# Nanobody swaps against a Desulfovibrionales DUF2635 domain-containing protein

Target: MAQNTLYLKPAKGRVVRDPRDGKALPEHGKPVLATSYWTRRLRDGDVEKTTAQAVKKAEDALAKIAKEE

Starting nanobody, numbered sequentially along the chain: QVQLVESGGGSVQAGGSLRLSCAASGKTESLYAMGWFRQAPGKEREGVAALRTFTGSTYYADSVKGRFTVSLDNAKNTVYLQMNSLKPEDTALYYCAASVLYDLGLLRTKNYDYWGQGTQVTVSA

Predicted starting complex, target first:
């Protein structure tokens, strides 16, 4: 795991986009680099911290239900 | 910015096993996913197995579940595909692929930015 990685999800009721690809953060969260952009979103309450374990749990649940594609 | 080199292909009889390796180099810290795809002659390239590099979550095509295992060695930046109980229909050119974007569909070819040259797997009856 990279040392500067944060696991972030949108705060309740928010749509927050990743500037790298223009896509919204998934509701369950994803890893991002701890850049000034993400640190500011966290400080401003647009996103919340989560954990690698919580993201993995959500990803694994989606793999069992949706058969990703 | 990322180079992928596959190895481990070869010929084996049905029921046998092979382990493919894919060494990634370059800016590998930005990779969100790595996966294995295959293409048999006259067929479209299809997703086989993939993993999310940060969480280790794995995804498999139905045709290989229970027989193939994808894994990652972070220290070596190398992803593996352990292929057991091989069948003649597994014969194909196997490609390693990597993605710099977070996406939900890990077995879709269009979601991958970097590709290796492929390694041949041939399974004889």
């Amino acid at each position: 795991m990279a040392q500067n990685t944060l696991y972030l999800k949108p705060a309740k009721g928010r749509v927050v986009r990743d500037p790298r690809d223009g896509k919204a953060l998934p509701e369950h969260g994803k890893p991002v680099l701890a850049t000034s952009y993400w640190t500011r979103r966290l400080r401003d309450g647009d996103v919340e911290k989560t954990t690698a374990q919580a993201v993995k749990k959500a990803e694994d649940a989606l793999a069992k239900i949706a058969k990703e594609e | 910015q990322v180079q992928l080199v596959e190895s481990g292909g070869g010929s084996v009889q049905a029921g046998g096993s092979l382990r493919l390796s894919c060494a990634a180099s370059g800016k590998t810290e930005s990779l969100y996913a790595m996966g294995w795809f295959r293409q048999a002659p006259g067929k479209e390239r299809e997703g086989v197995a993939a993993l999310r590099t940060f969480t280790g979550s794995t995804y498999y095509a139905d045709s290989v579940k229970g027989r193939f295992t994808v894994s990652l060695d972070n220290a070596k930046n190398t992803v593996y595909l352990q292929m057991n109980s091989l069948k003649p229909e597994d014969t194909a050119l196997y490609y390693c692929a990597a993605s710099v974007l977070y996406d939900l569909g890990l077995l879709r070819t269009k979601n991958y930015d970097y590709w290796g040259q492929g390694t041949q797997v041939t399974v004889s009856a």

Every structure and binding outcome here was computed, and none comes from an experiment.

## Y102S

Let's begin in the binder's CDR3, where Y102 packed against target P26, K30, P31 and E59 and hydrogen-bonded to H28 and E59. Swapping it for serine was predicted to destabilize the complex greatly, and no reliable pose emerged. Serine keeps a hydroxyl, but probably lacks the reach and surface to replace the ring.

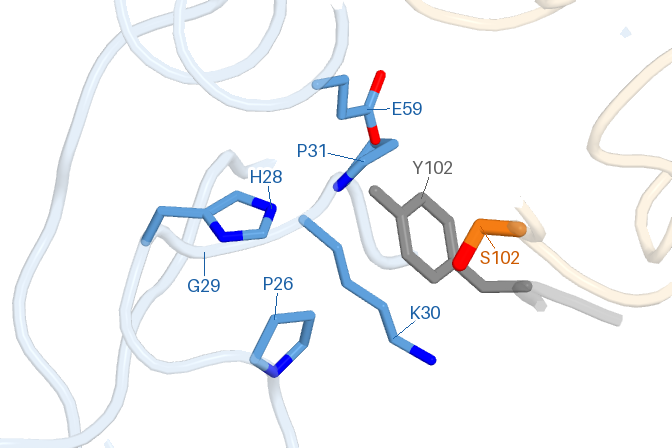
Y102S near target P26, H28, K30, P31 and E59, with the old side chain gray, the new one orange and target residues blue. Here and below, any dashes link polar atoms that lie close in one sampled model; the text counts only contacts that most of the models share.

## Y102W

Next, tryptophan replaced the same tyrosine, with its packing and two hydrogen-bond partners. This variant was a far poorer predicted binder and could not be placed with confidence. Aromatic bulk alone was apparently insufficient, perhaps because the indole differs in shape and has no hydroxyl.

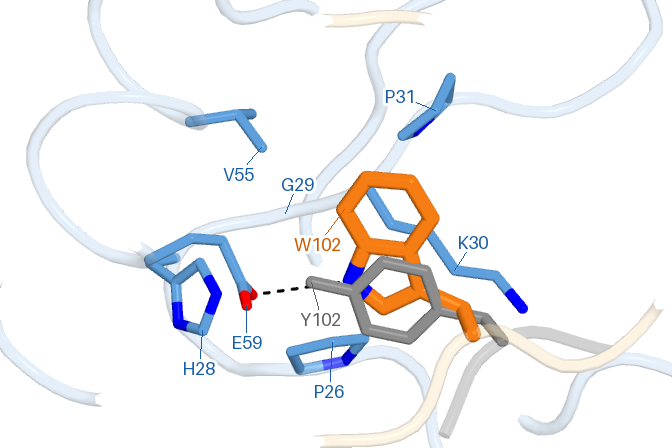
Y102W beside target P26, H28, K30, P31 and E59.

## L101S

One position back, the binder's L101 rested against target D21. Serine here was predicted to stabilize the complex, and this variant became the template, the design on which further swaps were made. S101 hydrogen-bonded to D21 and packed against both D21 and K23. These charged residues plausibly prefer a compact neighbor to a bulky, greasy leucine.

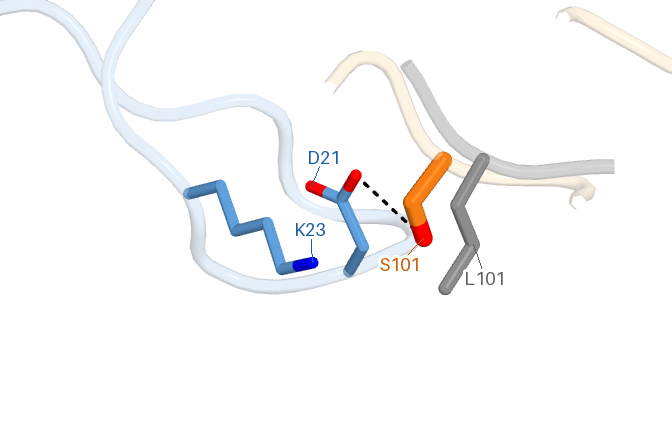
L101S with target D21 and K23.

## F54I and T55R

Now to CDR2, where F54 packed on target P31, while T55 touched K56 and hydrogen-bonded to E59. Changing them to isoleucine and arginine gave a much poorer predicted binder, with no dependable pose. Losing a ring against proline could have hurt, as could a long cation near target K56, but we cannot separate the two.

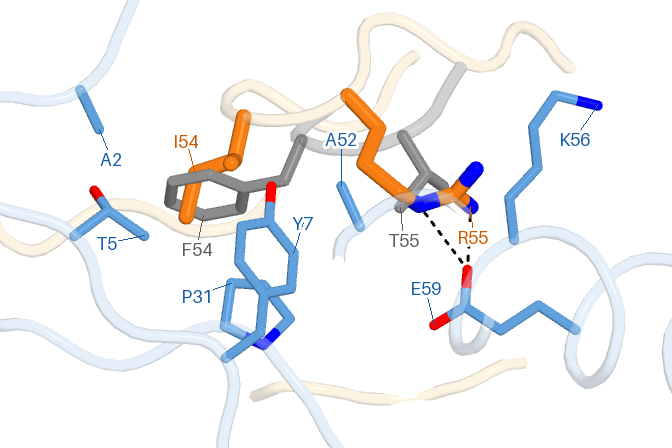
F54I and T55R near target Y7, P31, K56 and E59.

## D103N

In CDR3, D103 formed a salt bridge with target K23. Its neutral counterpart, asparagine, was predicted to destabilize the complex. N103 still hydrogen-bonded to K23, and the binder gained packing on target M1, T5 and K30. However, binder Y102 left target P31, and binder Y59 lost its bond to the target backbone. In this template, those losses and the missing charge may have outweighed the gains.

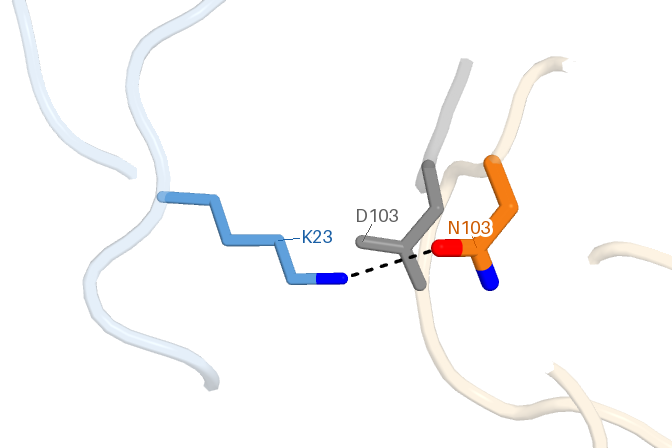
D103N beside target K23.

## Y102E and L104G

Here glutamate replaced Y102, which lay against target P26, K30 and P31, and glycine replaced L104, which only grazed H28, L62 and E68. The pair was predicted to destabilize the complex severely, leaving the pose uncertain. An acid near target E59 is a likely problem, although glycine may also have loosened the loop.

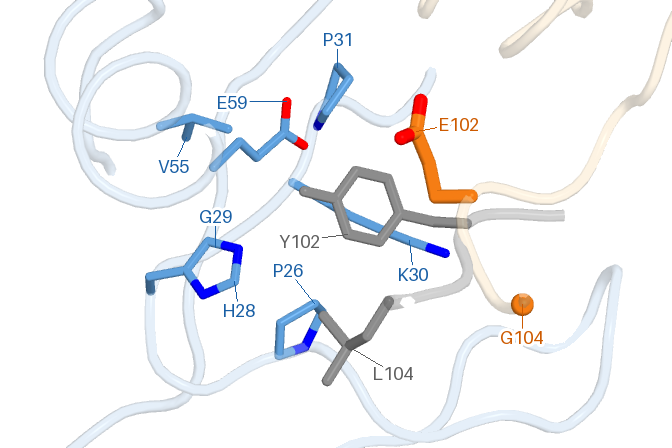
Y102E and L104G, with target P26, H28, K30, P31 and E59.

## T55Y

Back in CDR2, T55 packed on target K56 and E59 and hydrogen-bonded to the latter. Tyrosine made this variant a poorer predicted binder. Y55 reached target Y7, P31, V55 and K56 and kept a bond to E59. But notice its neighbors: binder S57, Y59 and Y102 all lost their hydrogen bonds to E59. The larger ring seems to have gained packing at that network's expense.

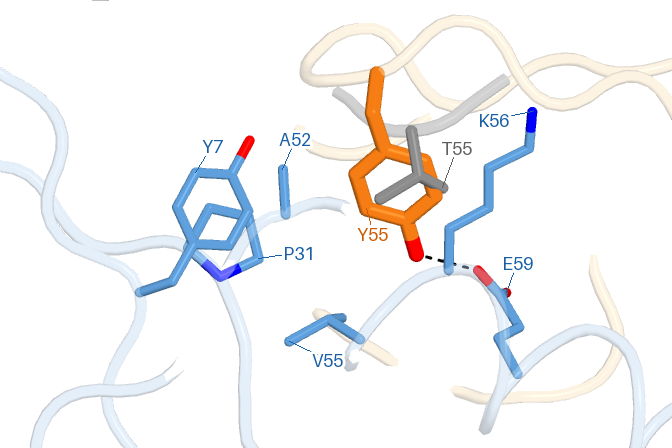
T55Y among target Y7, P31, V55, K56 and E59.

## R52E

Also in CDR2, R52 lay against target E59 and formed a salt bridge with it. Reversing the charge was predicted to destabilize the complex sharply, and no trustworthy pose remained. The simplest reading is that attraction had become repulsion between two glutamates.

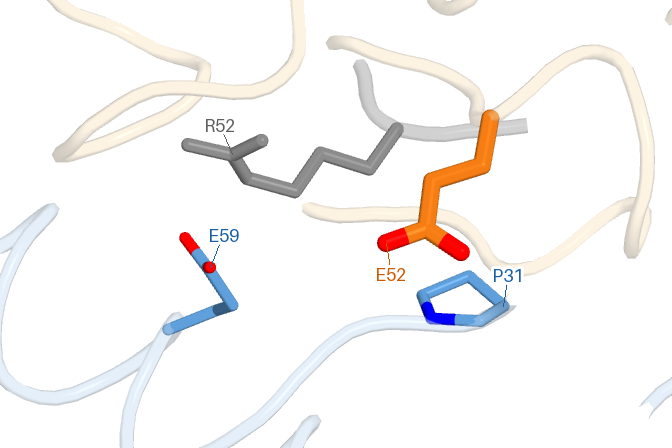
R52E near target P31 and E59.

## G56R and S101P

G56 in CDR2 only brushed target K56, while S101 in CDR3 hydrogen-bonded to D21 and packed on D21 and K23. With arginine and proline in their places, predicted binding was essentially unchanged, and the template stayed. R56 made little contact, and P101 kept the packing without the hydrogen bond. Unless the swaps offset each other, compactness at 101 may matter more than that bond.

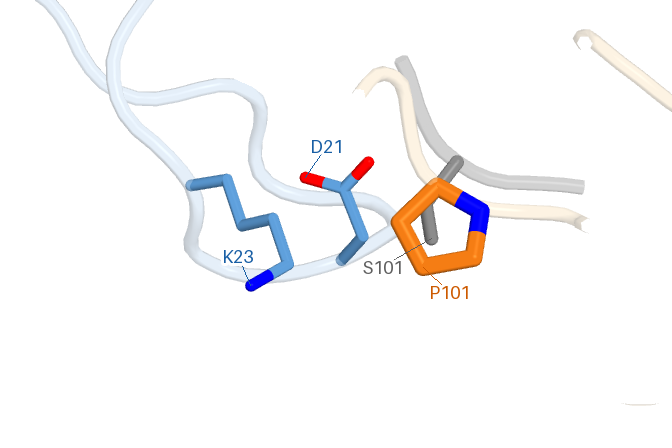
S101P with target D21 and K23.

## Y59K

The binder's Y59, in CDR2, packed on target A63 and hydrogen-bonded to the backbone of target E59. Lysine produced a far better predicted binder, which became the template. K59 formed a salt bridge with target E68, packed on A63 and E68, and bonded to the backbone of A63 and I65. Binder L107 also gained a backbone hydrogen bond to E68. A flexible cation probably suits this spot, where a target helix ends in exposed carbonyls and an acidic tail follows.

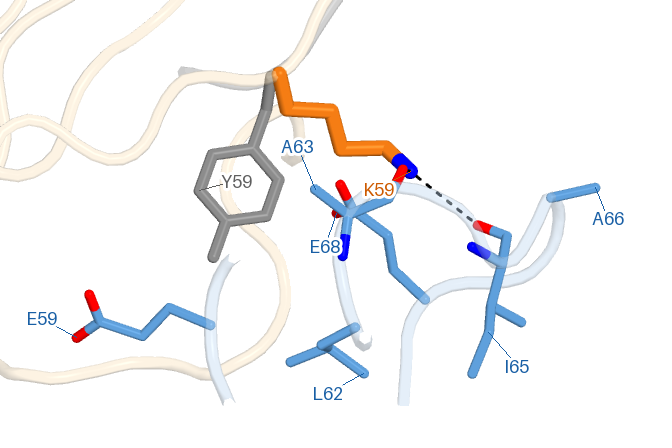
Y59K near target E59, A63, I65 and E68.

## Y102I

Y102 still spanned target P26, H28, K30, P31 and E59 when it was swapped for isoleucine. The complex was predicted to be far less stable, with no convincing placement of the binder. Isoleucine is hydrophobic, but presumably could supply neither the flat face nor the hydrogen bonds.

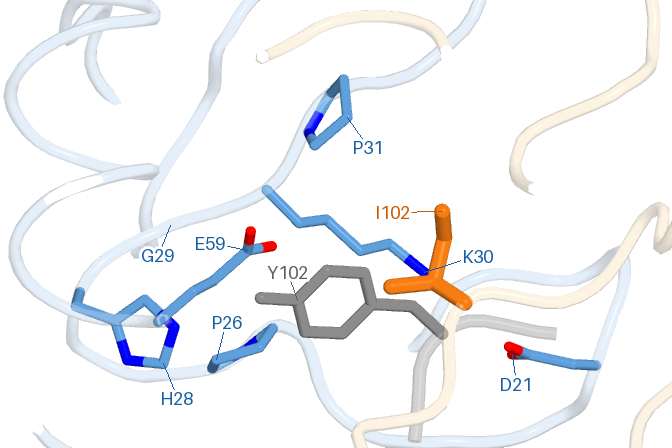
Y102I near target P26, H28, K30, P31 and E59.

## S57T and G105F

S57 in CDR2 hydrogen-bonded to target E59 and D60, whereas G105 in CDR3 scarcely met E68. Threonine and phenylalanine together made a much poorer predicted binder. T57 lost both bonds and merely skimmed target K56. F105 packed on A66 and E68, while binder K59 lost its salt bridge. The missing bonds at 57 are a plausible cause, though neither swap was tried alone.

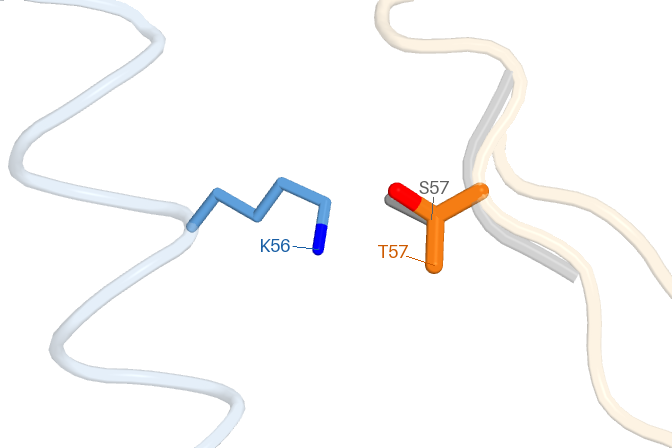
S57T near target K56, with the old binder laid onto the new pose.

## D103N and G105R

This variant combined two CDR3 swaps: asparagine for D103, the salt-bridge partner of target K23, and arginine for G105, at the fringe of E68. Together they were predicted to stabilize the complex, and both entered the template. N103 hydrogen-bonded to K23, while R105 packed on A66 and E68 and bonded to the backbone of K67. Binder S101 regained its bond to target D21, though binder K59 lost its salt bridge.

Remember that D103N alone was unfavorable in an earlier template. That points toward arginine helping along the acidic tail, but the background had changed too, so the credit stays with the pair.

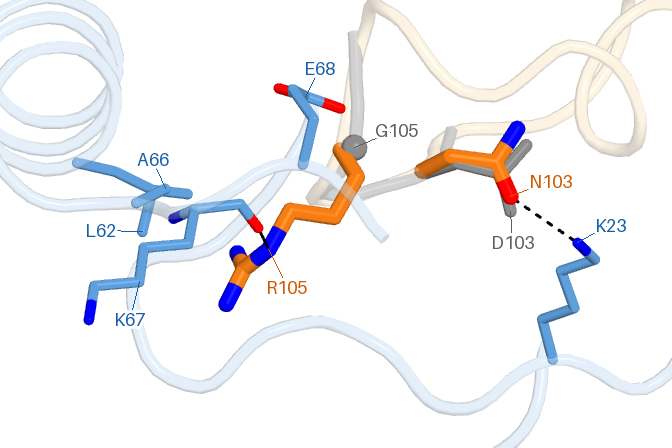
D103N and G105R with target K23, A66, K67 and E68.

## Y102D

In the new template, Y102 had the same packing and hydrogen bonds to target H28 and E59. Aspartate there was predicted to destabilize the complex heavily, and the pose was unresolved. It likely left the ring's space empty while bringing negative charge toward E59.

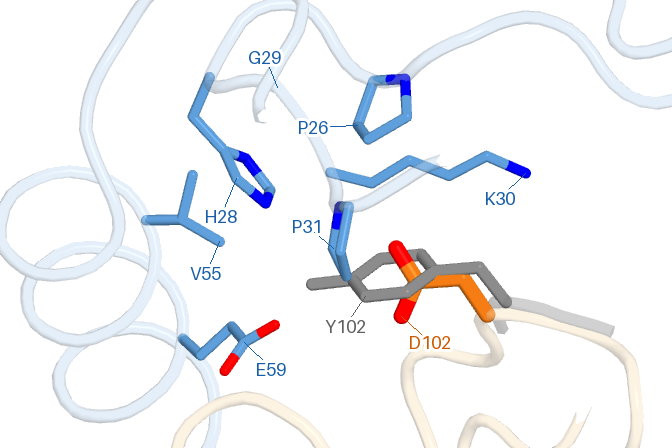
Y102D near target P26, H28, K30, P31 and E59.

## S57N

We return to the binder's S57, hydrogen-bonded to target E59 and D60. The asparagine variant was a far poorer predicted binder. N57 bonded to E59 and to both the side chain and backbone of K56, but no longer to D60, and binder L104 lost its packing on target L62. Threonine had also lost D60, so serine may fit the two acids especially well, though these shifts hardly explain so large a drop.

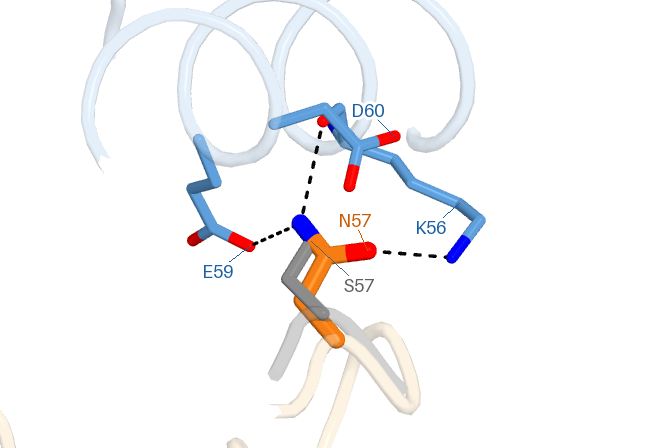
S57N with target K56, E59 and D60.

## K59Y and Y102F

The binder's K59 packed on target A63 and E68 and bonded to the backbone of A63 and A66, while Y102 bridged H28 and E59. Restoring tyrosine at 59 and removing the hydroxyl at 102 was predicted to destabilize the complex greatly. No credible pose was found. Because this undid a very favorable swap, we cannot say what the hydroxyl alone was worth.

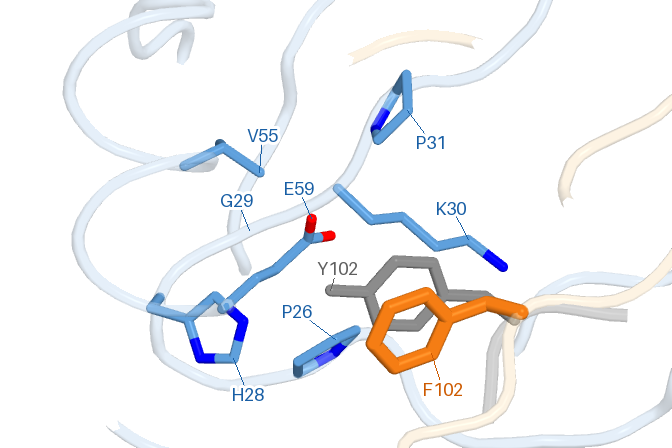
Y102F near target P26, H28, K30, P31 and E59.

## Y102N

Asparagine then replaced Y102, with its contacts to target P26, H28, K30, P31 and E59. The result was a much poorer predicted binder. N102 kept packing on K30 and a hydrogen bond to E59 but lost the rest, and binder T55 and S57 lost their own bonds to E59. This suggests that the tyrosine also helped hold CDR2 in position on the target.

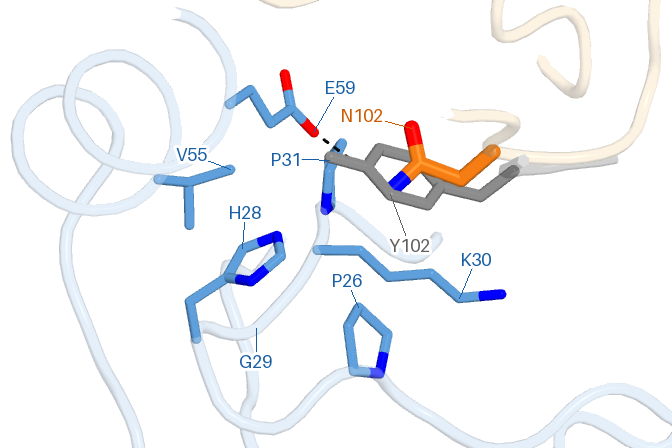
Y102N near target P26, H28, K30, P31 and E59.

## R105H

In CDR3, R105 packed on target A66 and E68 and bonded to the backbone of K67. Histidine left the predicted stability about the same, so the template kept arginine. H105 had only glancing contact with E68. Arginine's contacts therefore seem dispensable, and they do not readily explain the earlier gain from D103N with G105R.

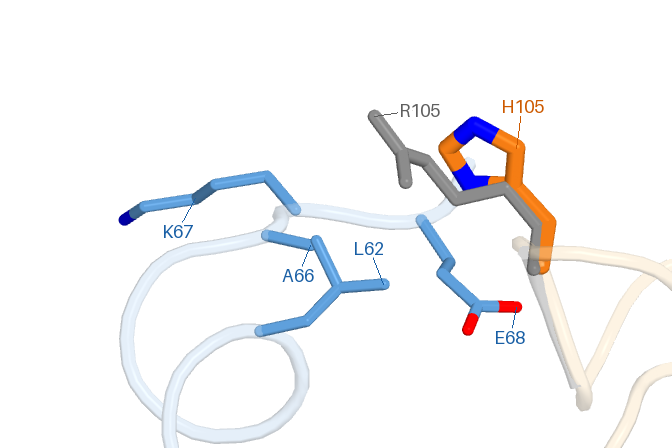
R105H near target A66, K67 and E68.

## The overall best design

The best design carried Y59K, L101S, D103N and G105R. It was a far better predicted binder than the starting nanobody, with a confidently modelled interface.

Its sequence: QVQLVESGGGSVQAGGSLRLSCAASGKTESLYAMGWFRQAPGKEREGVAALRTFTGSTKYADSVKGRFTVSLDNAKNTVYLQMNSLKPEDTALYYCAASVSYNLRLLRTKNYDYWGQGTQVTVSA

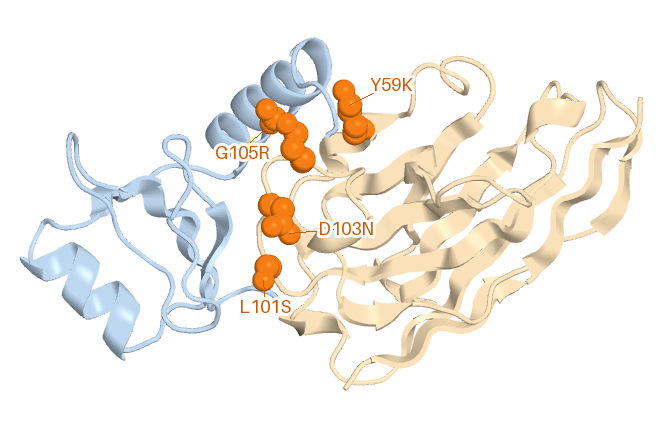
The whole final complex, with the target pale blue, the binder pale orange and side chains that differ from the start as orange spheres.

## What this target wants from a binder

So what did the predictions favor? First, tyrosine at binder position 102, packed against target P26, K30 and P31 and hydrogen-bonded to H28 and E59. Every variant that replaced it fared far worse. Second, an intact network around target E59, with a positive charge at binder 52 and small hydroxyl side chains at 55 and 57, the latter also reaching D60. Binder Y32 and F54 added aromatic packing on target P31, though neither was tested alone.

Third, they favored lysine at binder 59, facing the target's helix end and E68, and a compact residue at 101 beside D21 and K23. Asparagine at 103 was favored only in the later template, together with G105R, and histidine then served about as well at 105.

The predictions argued against acids near target E59, enlarging binder 55 or 57, and gaining contacts at the cost of the hydrogen bonds around that glutamate.